# Tuning a minibinder against an anti-sigma factor antagonist

The target is an anti-sigma factor antagonist from Phycisphaerales, possibly a single domain of it: MQMQVIDRPDGLTQIKLIGSLDIGGTGEIDMKFQGAVTSAREHAIVDMTEVDFISSLGMRIFVESAKALKRTDHKLILVGCNANVKTALNHARLEQLMELVDSEEDAMAVLA

The starting binder is a 71-residue minibinder: SIYYRRKFRRLLAEFKRKIAALKKQPGKTEIVKFFEEQYRKMKYTLDNDPNADYADLVDKVQLYIAVVDAA

This is the structural model for those sequences.
Amino acid sequence: MQMQVIDRPDGLTQIKLIGSLDIGGTGEIDMKFQGAVTSAREHAIVDMTEVDFISSLGMRIFVESAKALKRTDHKLILVGCNANVKTALNHARLEQLMELVDSEEDAMAVLA
Amino acid sequence: SIYYRRKFRRLLAEFKRKIAALKKQPGKTEIVKFFEEQYRKMKYTLDNDPNADYADLVDKVQLYIAVVDAA
Repeated sequence: MQMQVIDRPDGLTQIKLIGSLDIGGTGEIDMKFQGAVTSAREHAIVDMTEVDFISSLGMRIFVESAKALKRTDHKLILVGCNANVKTALNHARLEQLMELVDSEEDAMAVLA
Repeated sequence: SIYYRRKFRRLLAEFKRKIAALKKQPGKTEIVKFFEEQYRKMKYTLDNDPNADYADLVDKVQLYIAVVDAA
């Protein structure tokens, strides 16, 4: 599991995740992800286009991040989840806590 | 194992209490209905299947508790 923080000129935090959000992969990025998402006090966009799997632990990390962002009135937006990841997220009702969109264009529309 | 089944039983009771607290909020009818159904399925497993994968059920109910808390 790799995590990249993407520079944006518009006051948004963007993170790209690459690999598997299984127990090991999530553990590798957990503190970095939480720190990047919550310290900026901005809306957060997570590029999920290269994430192939998500565990219950991976989903709990997103739940905690969405909760923290909500305290400062900010959104967590997941972009480009594959069908299996989206099914897992929907099965646990994570769409109630964060935005699931297909593209960055859709993410920007949510924030407008 | 008996450790994970006992842990699951405790967490399932916590989940039920969290659902009840969420139910007191207006506009939460659909998500409450979903979690009540998940609770019933998990309770049925606890009561009827001593050989279920309780380690996995612990992970799942912990996720549901986190979602209910954040909802």

The site is mostly helical. On the binder's helix 3, Leu63 sits against the target's Ser56, Met59, Arg60 and Ala92. Nearby, binder Gln62 meets target Arg60, binder Tyr64 meets target Ala92, and binder Val67 and Ala70 share target Leu97. From helix 2, binder Ile31 and Phe34 reach target Gln96 and Arg93, respectively.

All structures and outcomes here come from comparing computed models, and none is measured. Each design adds a mutation to the parent sequence, meaning the best one so far.

## 1. A70L

If we order A70L, should we expect better or worse binding than the parent sequence gives?

Result: Worse; predicted binding drops.

Leucine touches the same target residues as alanine, Lys67 and Leu97. Elsewhere, binder Leu63 and Tyr64 lose target Ala92, and binder Ile31 moves from target Gln96 to Arg93. The added bulk may nudge helix 3 out of place, so Ala70 stays.

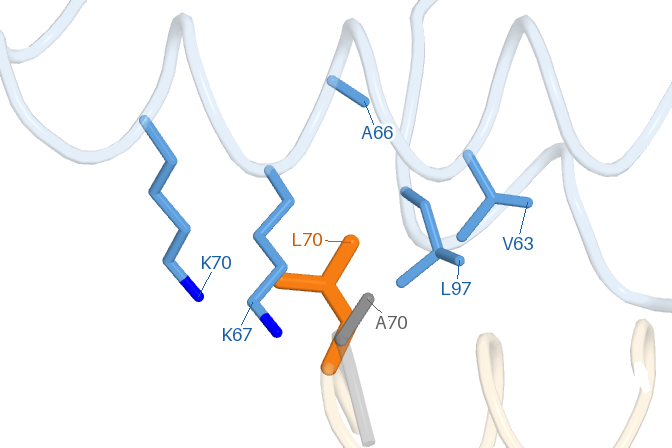
A70L, with the old side chain in gray, the new one in orange, and target Val63, Ala66, Lys67, Lys70 and Leu97 in blue. Each close-up shows one of several predicted models, with close polar atoms joined by dashes; the text follows the consensus of the predictions, so the two can differ.

## 2. F34I

Does F34I make a better or a worse binder?

Result: A worse binder, by prediction.

Isoleucine still rests against Arg93 in a target loop, so the contacts alone don't explain the drop. A flat ring may suit arginine's planar end better than a branched chain does.

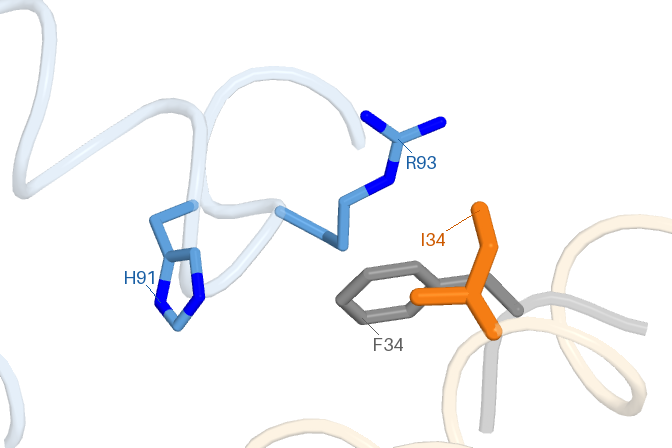
F34I beside target His91 and Arg93.

## 3. Y64D

Does Y64D improve binding?

Result: No, predicted binding is far worse.

Binder Tyr64 lies against target Ala92, and with aspartate the binder can no longer be placed reliably. A short, charged side chain is probably poor cover for a nonpolar spot.

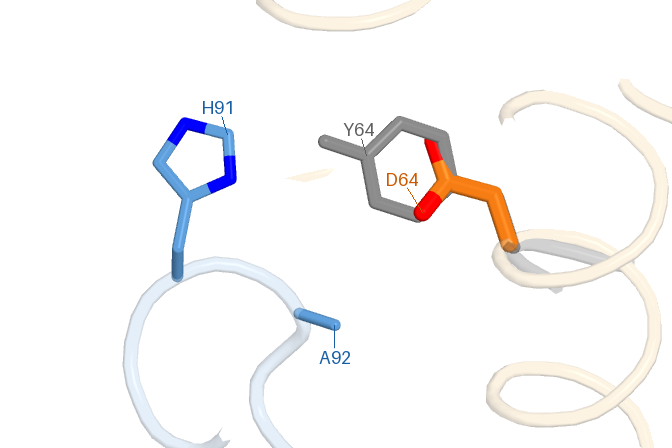
Y64D laid onto the parent's pose, with target His91 and Ala92.

## 4. E30D

Up, down or flat: where does binding go after E30D?

Result: Flat, in the model.

This helix 2 mutation shortens the side chain and keeps its charge. Neither version makes lasting contact with the target, which likely explains the indifference. The parent sequence keeps Glu30.

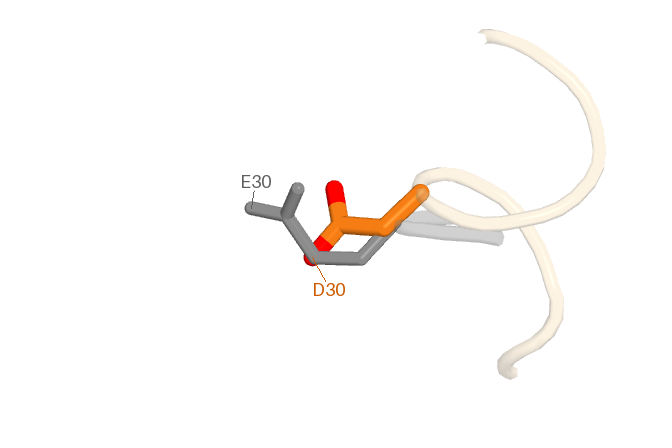
E30D, with no target residue near enough to draw.

## 5. L63I

Would an L63I variant bind better or worse than the parent sequence?

Result: Worse; computed binding falls.

Isoleucine keeps target Ser56, Met59 and Arg60 but trades Ala92 for Val63. Binder Asp56 gains a hydrogen bond to target Ser56, and binder Asp59 meets target Ser56 and Leu57. Meanwhile, binder Ile31 loses target Gln96 and binder Ala70 loses target Lys67. Branching closer to the backbone seems to shift the binder into a poorer fit, despite the new contacts.

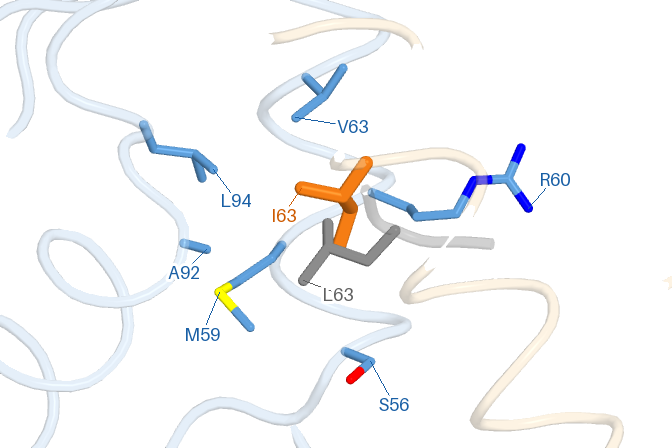
L63I among target Ser56, Met59, Arg60, Val63, Ala92 and Leu94.

## 6. F34Q

Is the binder better or worse with F34Q?

Result: It is predicted to be worse.

Glutamine stays against target Arg93 and adds a hydrogen bond to it, while binder Phe35 also reaches that arginine. Apparently these gains do not repay the loss of the aromatic ring.

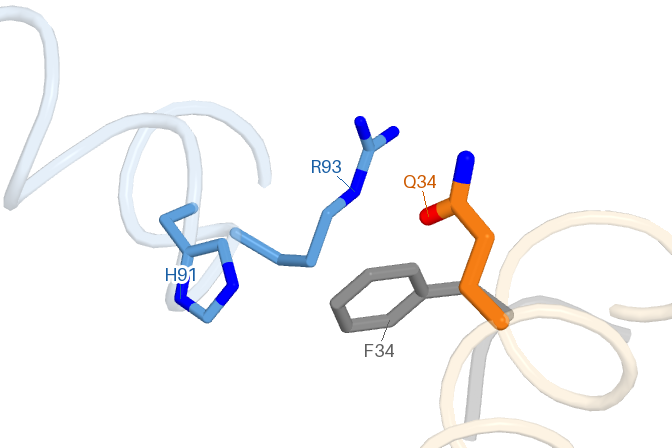
F34Q beside target His91 and Arg93.

## 7. I31E

Does I31E strengthen binding?

Result: No, it weakens modelled binding.

Binder Ile31 leans on target Gln96, which glutamate only grazes. Binder Leu63 and Tyr64 also lose target Ala92, and binder Ala70 loses target Lys67. Replacing this nonpolar helix 2 residue with a charge appears to unsettle helix 3 as well.

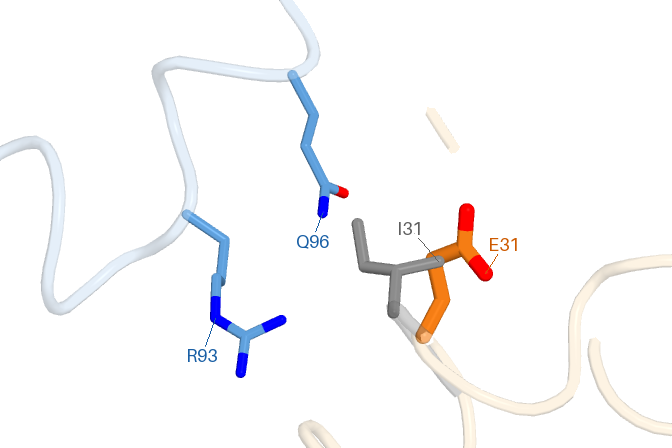
I31E near target Arg93 and Gln96.

## 8. V67Y

Is binding up, down or flat after V67Y?

Result: Down, and the predicted fall is large.

Binder Val67 nestles against target Leu97, whereas the tyrosine variant yields no trustworthy bound structure. The likeliest reading is that the ring needs more room than this spot offers.

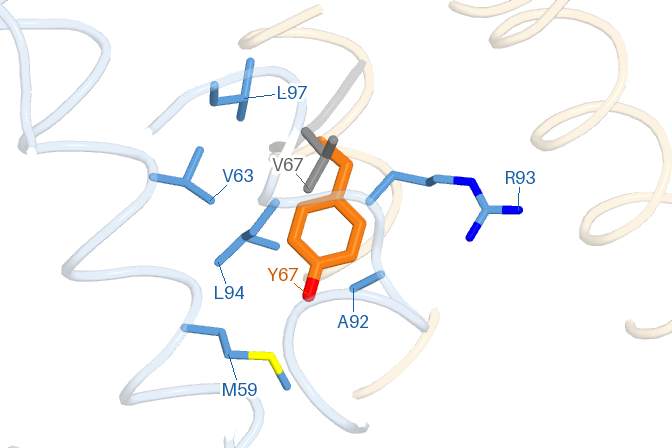
V67Y laid onto the parent's pose, with target Met59, Val63, Ala92, Arg93, Leu94 and Leu97.

## 9. F34L

Suppose we order F34L: should it bind better or worse than the parent sequence?

Result: Worse; binding is expected to drop.

Leucine preserves both nonpolar character and the contact with target Arg93. Together with isoleucine and glutamine, it suggests that the ring itself matters here.

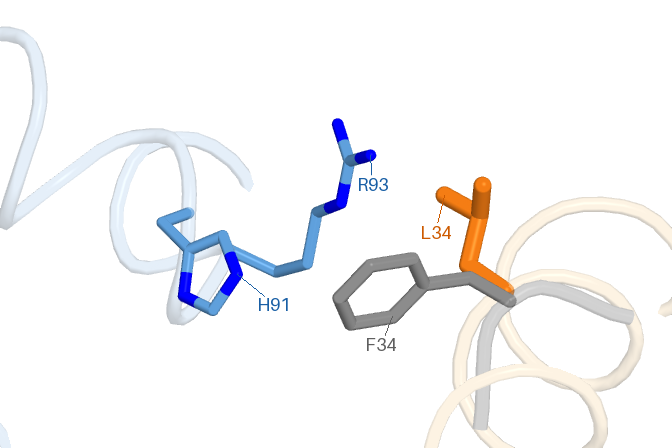
F34L beside target His91 and Arg93.

## 10. A55E

Does A55E give a better binder or a worse one?

Result: Neither; the prediction stays comparable.

At this helix 3 position, neither alanine nor glutamate steadily engages the target, so the new charge probably has little to act on. Ala55 stays.

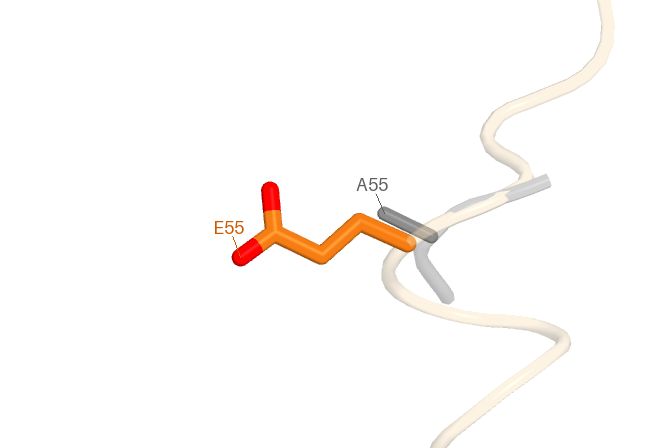
A55E, with no target residue near enough to draw.

## 11. Q62N

Does Q62N improve binding to the target?

Result: No, it is roughly neutral in the model.

The shorter asparagine still touches target Arg60 but loses glutamine's hydrogen bond to it. That bond seems to contribute little, as is common where water competes for polar groups. Gln62 is retained.

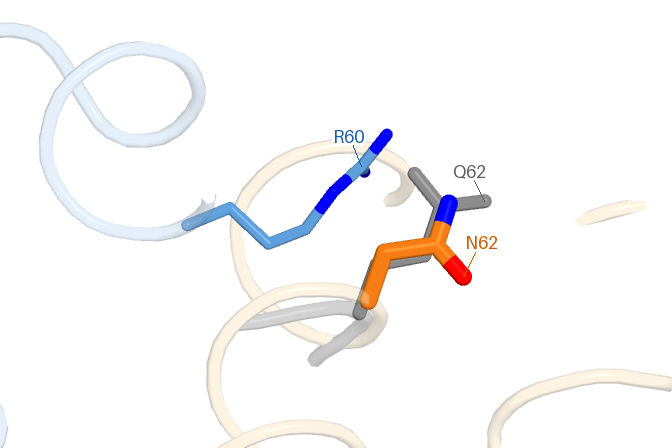
Q62N next to target Arg60.

## 12. I31V

Up, down or flat: what does I31V do to binding?

Result: Flat, as computed.

Valine is a carbon smaller than isoleucine, yet still reaches target Gln96. Unlike glutamate, it keeps a branched, nonpolar surface, which may be enough here. The parent sequence is still the starting one.

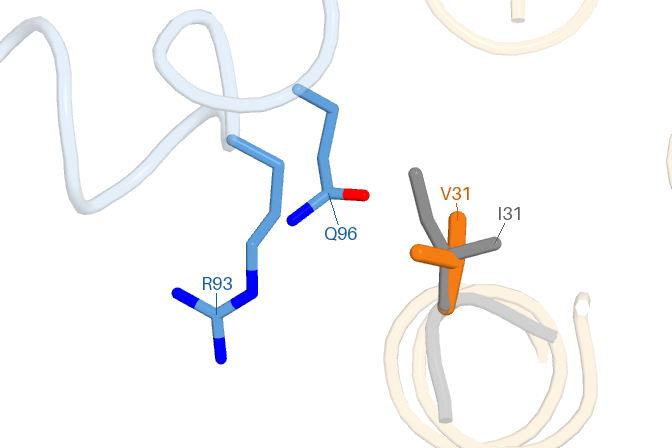
I31V near target Arg93 and Gln96.

## 13. A71L

Would an A71L variant bind better or worse than the parent sequence?

Result: Better; predicted binding improves.

The binder's last residue, just beyond helix 3, only brushes target Lys70 and Leu97 as alanine. Leucine settles against Leu97, and binder Ile31 switches from target Gln96 to Arg93. The chain end plausibly has room for a longer side chain to cover nonpolar surface. A71L joins the parent sequence.

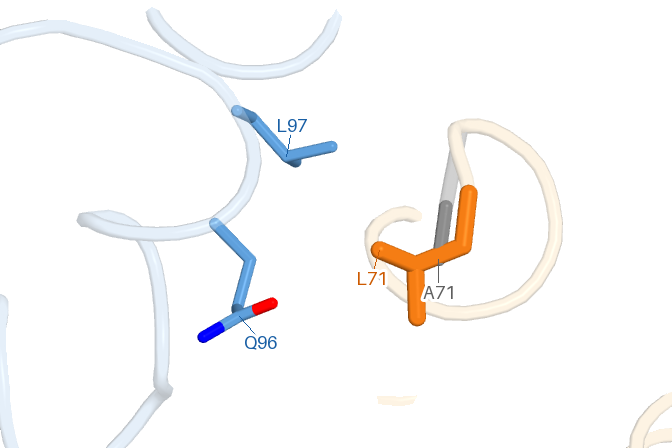
A71L near target Gln96 and Leu97.

## 14. F34H

Does F34H turn this into a better or a worse binder?

Result: A better binder, by prediction.

Like phenylalanine, histidine lies against target Arg93, but it also hydrogen-bonds to it. It touches target His91 too, and forms a hydrogen bond with that residue's backbone. In addition, binder Phe35 reaches target Arg93 and binder Leu71 reaches target Gln96.

Histidine probably succeeds by combining a flat ring with polar atoms: glutamine offers only the polarity, and isoleucine and leucine offer neither. F34H is carried forward alongside A71L.

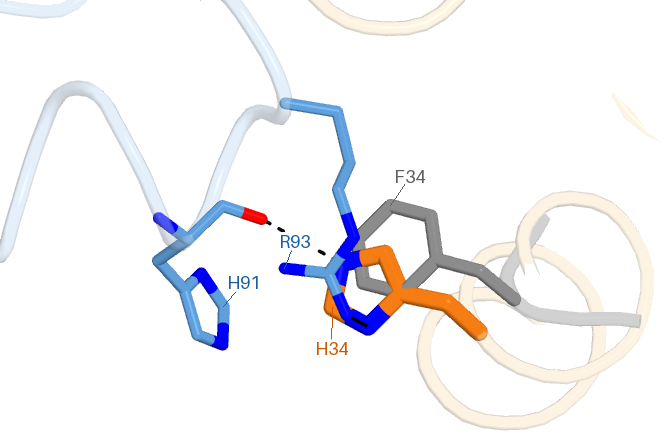
F34H beside target His91 and Arg93.

## 15. V67W

Does V67W improve binding?

Result: No, modelled binding is far worse.

With tryptophan replacing the valine that meets target Leu97, no dependable binding arrangement emerges. This echoes tyrosine and supports the idea of a tight size limit.

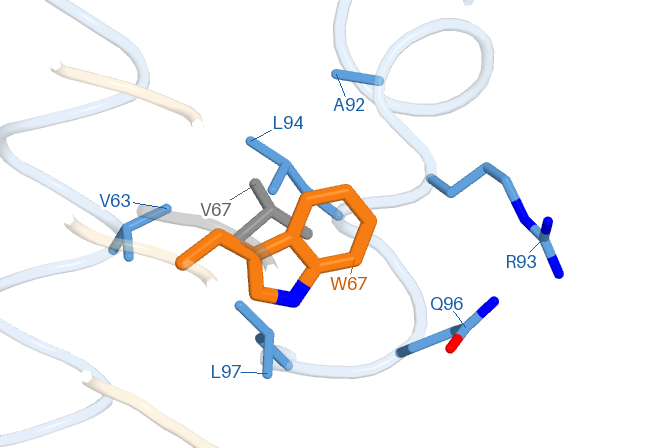
V67W among target Val63, Ala92, Arg93, Leu94, Gln96 and Leu97.

## 16. L63E

Is binding up, down or flat after L63E?

Result: Sharply down, according to the prediction.

Binder Leu63 fits among target Ser56, Met59, Arg60 and Ala92, while glutamate leaves the binder's placement uncertain. Although it could in principle pair with the arginine, burying a charge beside methionine and alanine likely costs much more.

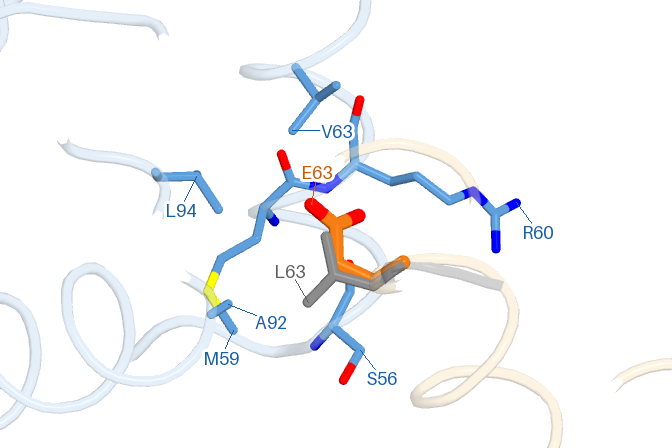
L63E laid onto the parent's pose, with target Ser56, Met59, Arg60, Val63, Ala92 and Leu94.

## What this target wants

The best design is F34H+A71L, which has a confidently modelled interface and is predicted to bind far better than the start: SIYYRRKFRRLLAEFKRKIAALKKQPGKTEIVKHFEEQYRKMKYTLDNDPNADYADLVDKVQLYIAVVDAL

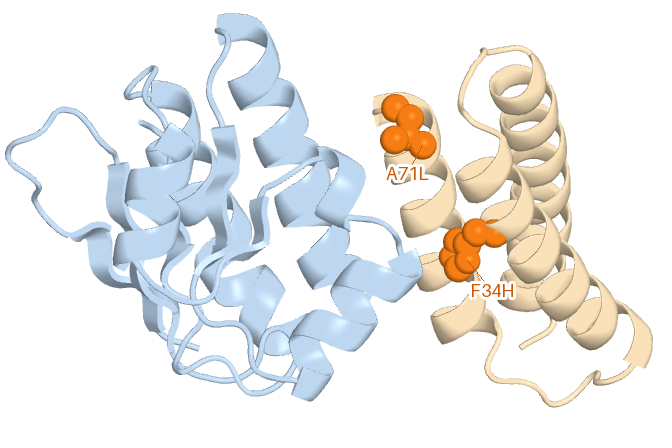
The final complex, with the target in pale blue, the binder in pale orange, and the binder's His34 and Leu71 side chains as orange spheres.

The predictions favor a closely fitted, largely nonpolar face on binder helix 3. That means leucine at 63 against target Met59 and its neighbors, tyrosine at 64 over target Ala92, and compact valine at 67 and alanine at 70 against target Leu97. Extra bulk is favored at binder position 71, where leucine first meets target Leu97 and, in the final model, rests on Gln96.

On helix 2, the predictions favor histidine at 34, a ring that can hydrogen-bond to target Arg93 and the His91 backbone, and isoleucine or valine at 31. Binder positions 30, 55 and 62 tolerate the mutations tried, without gain.

They most strongly disfavor an acidic residue at binder position 63 or 64 and a large aromatic one at 67. They also argue against glutamate at 31, isoleucine at 63, leucine at 70 and giving up the ring at 34.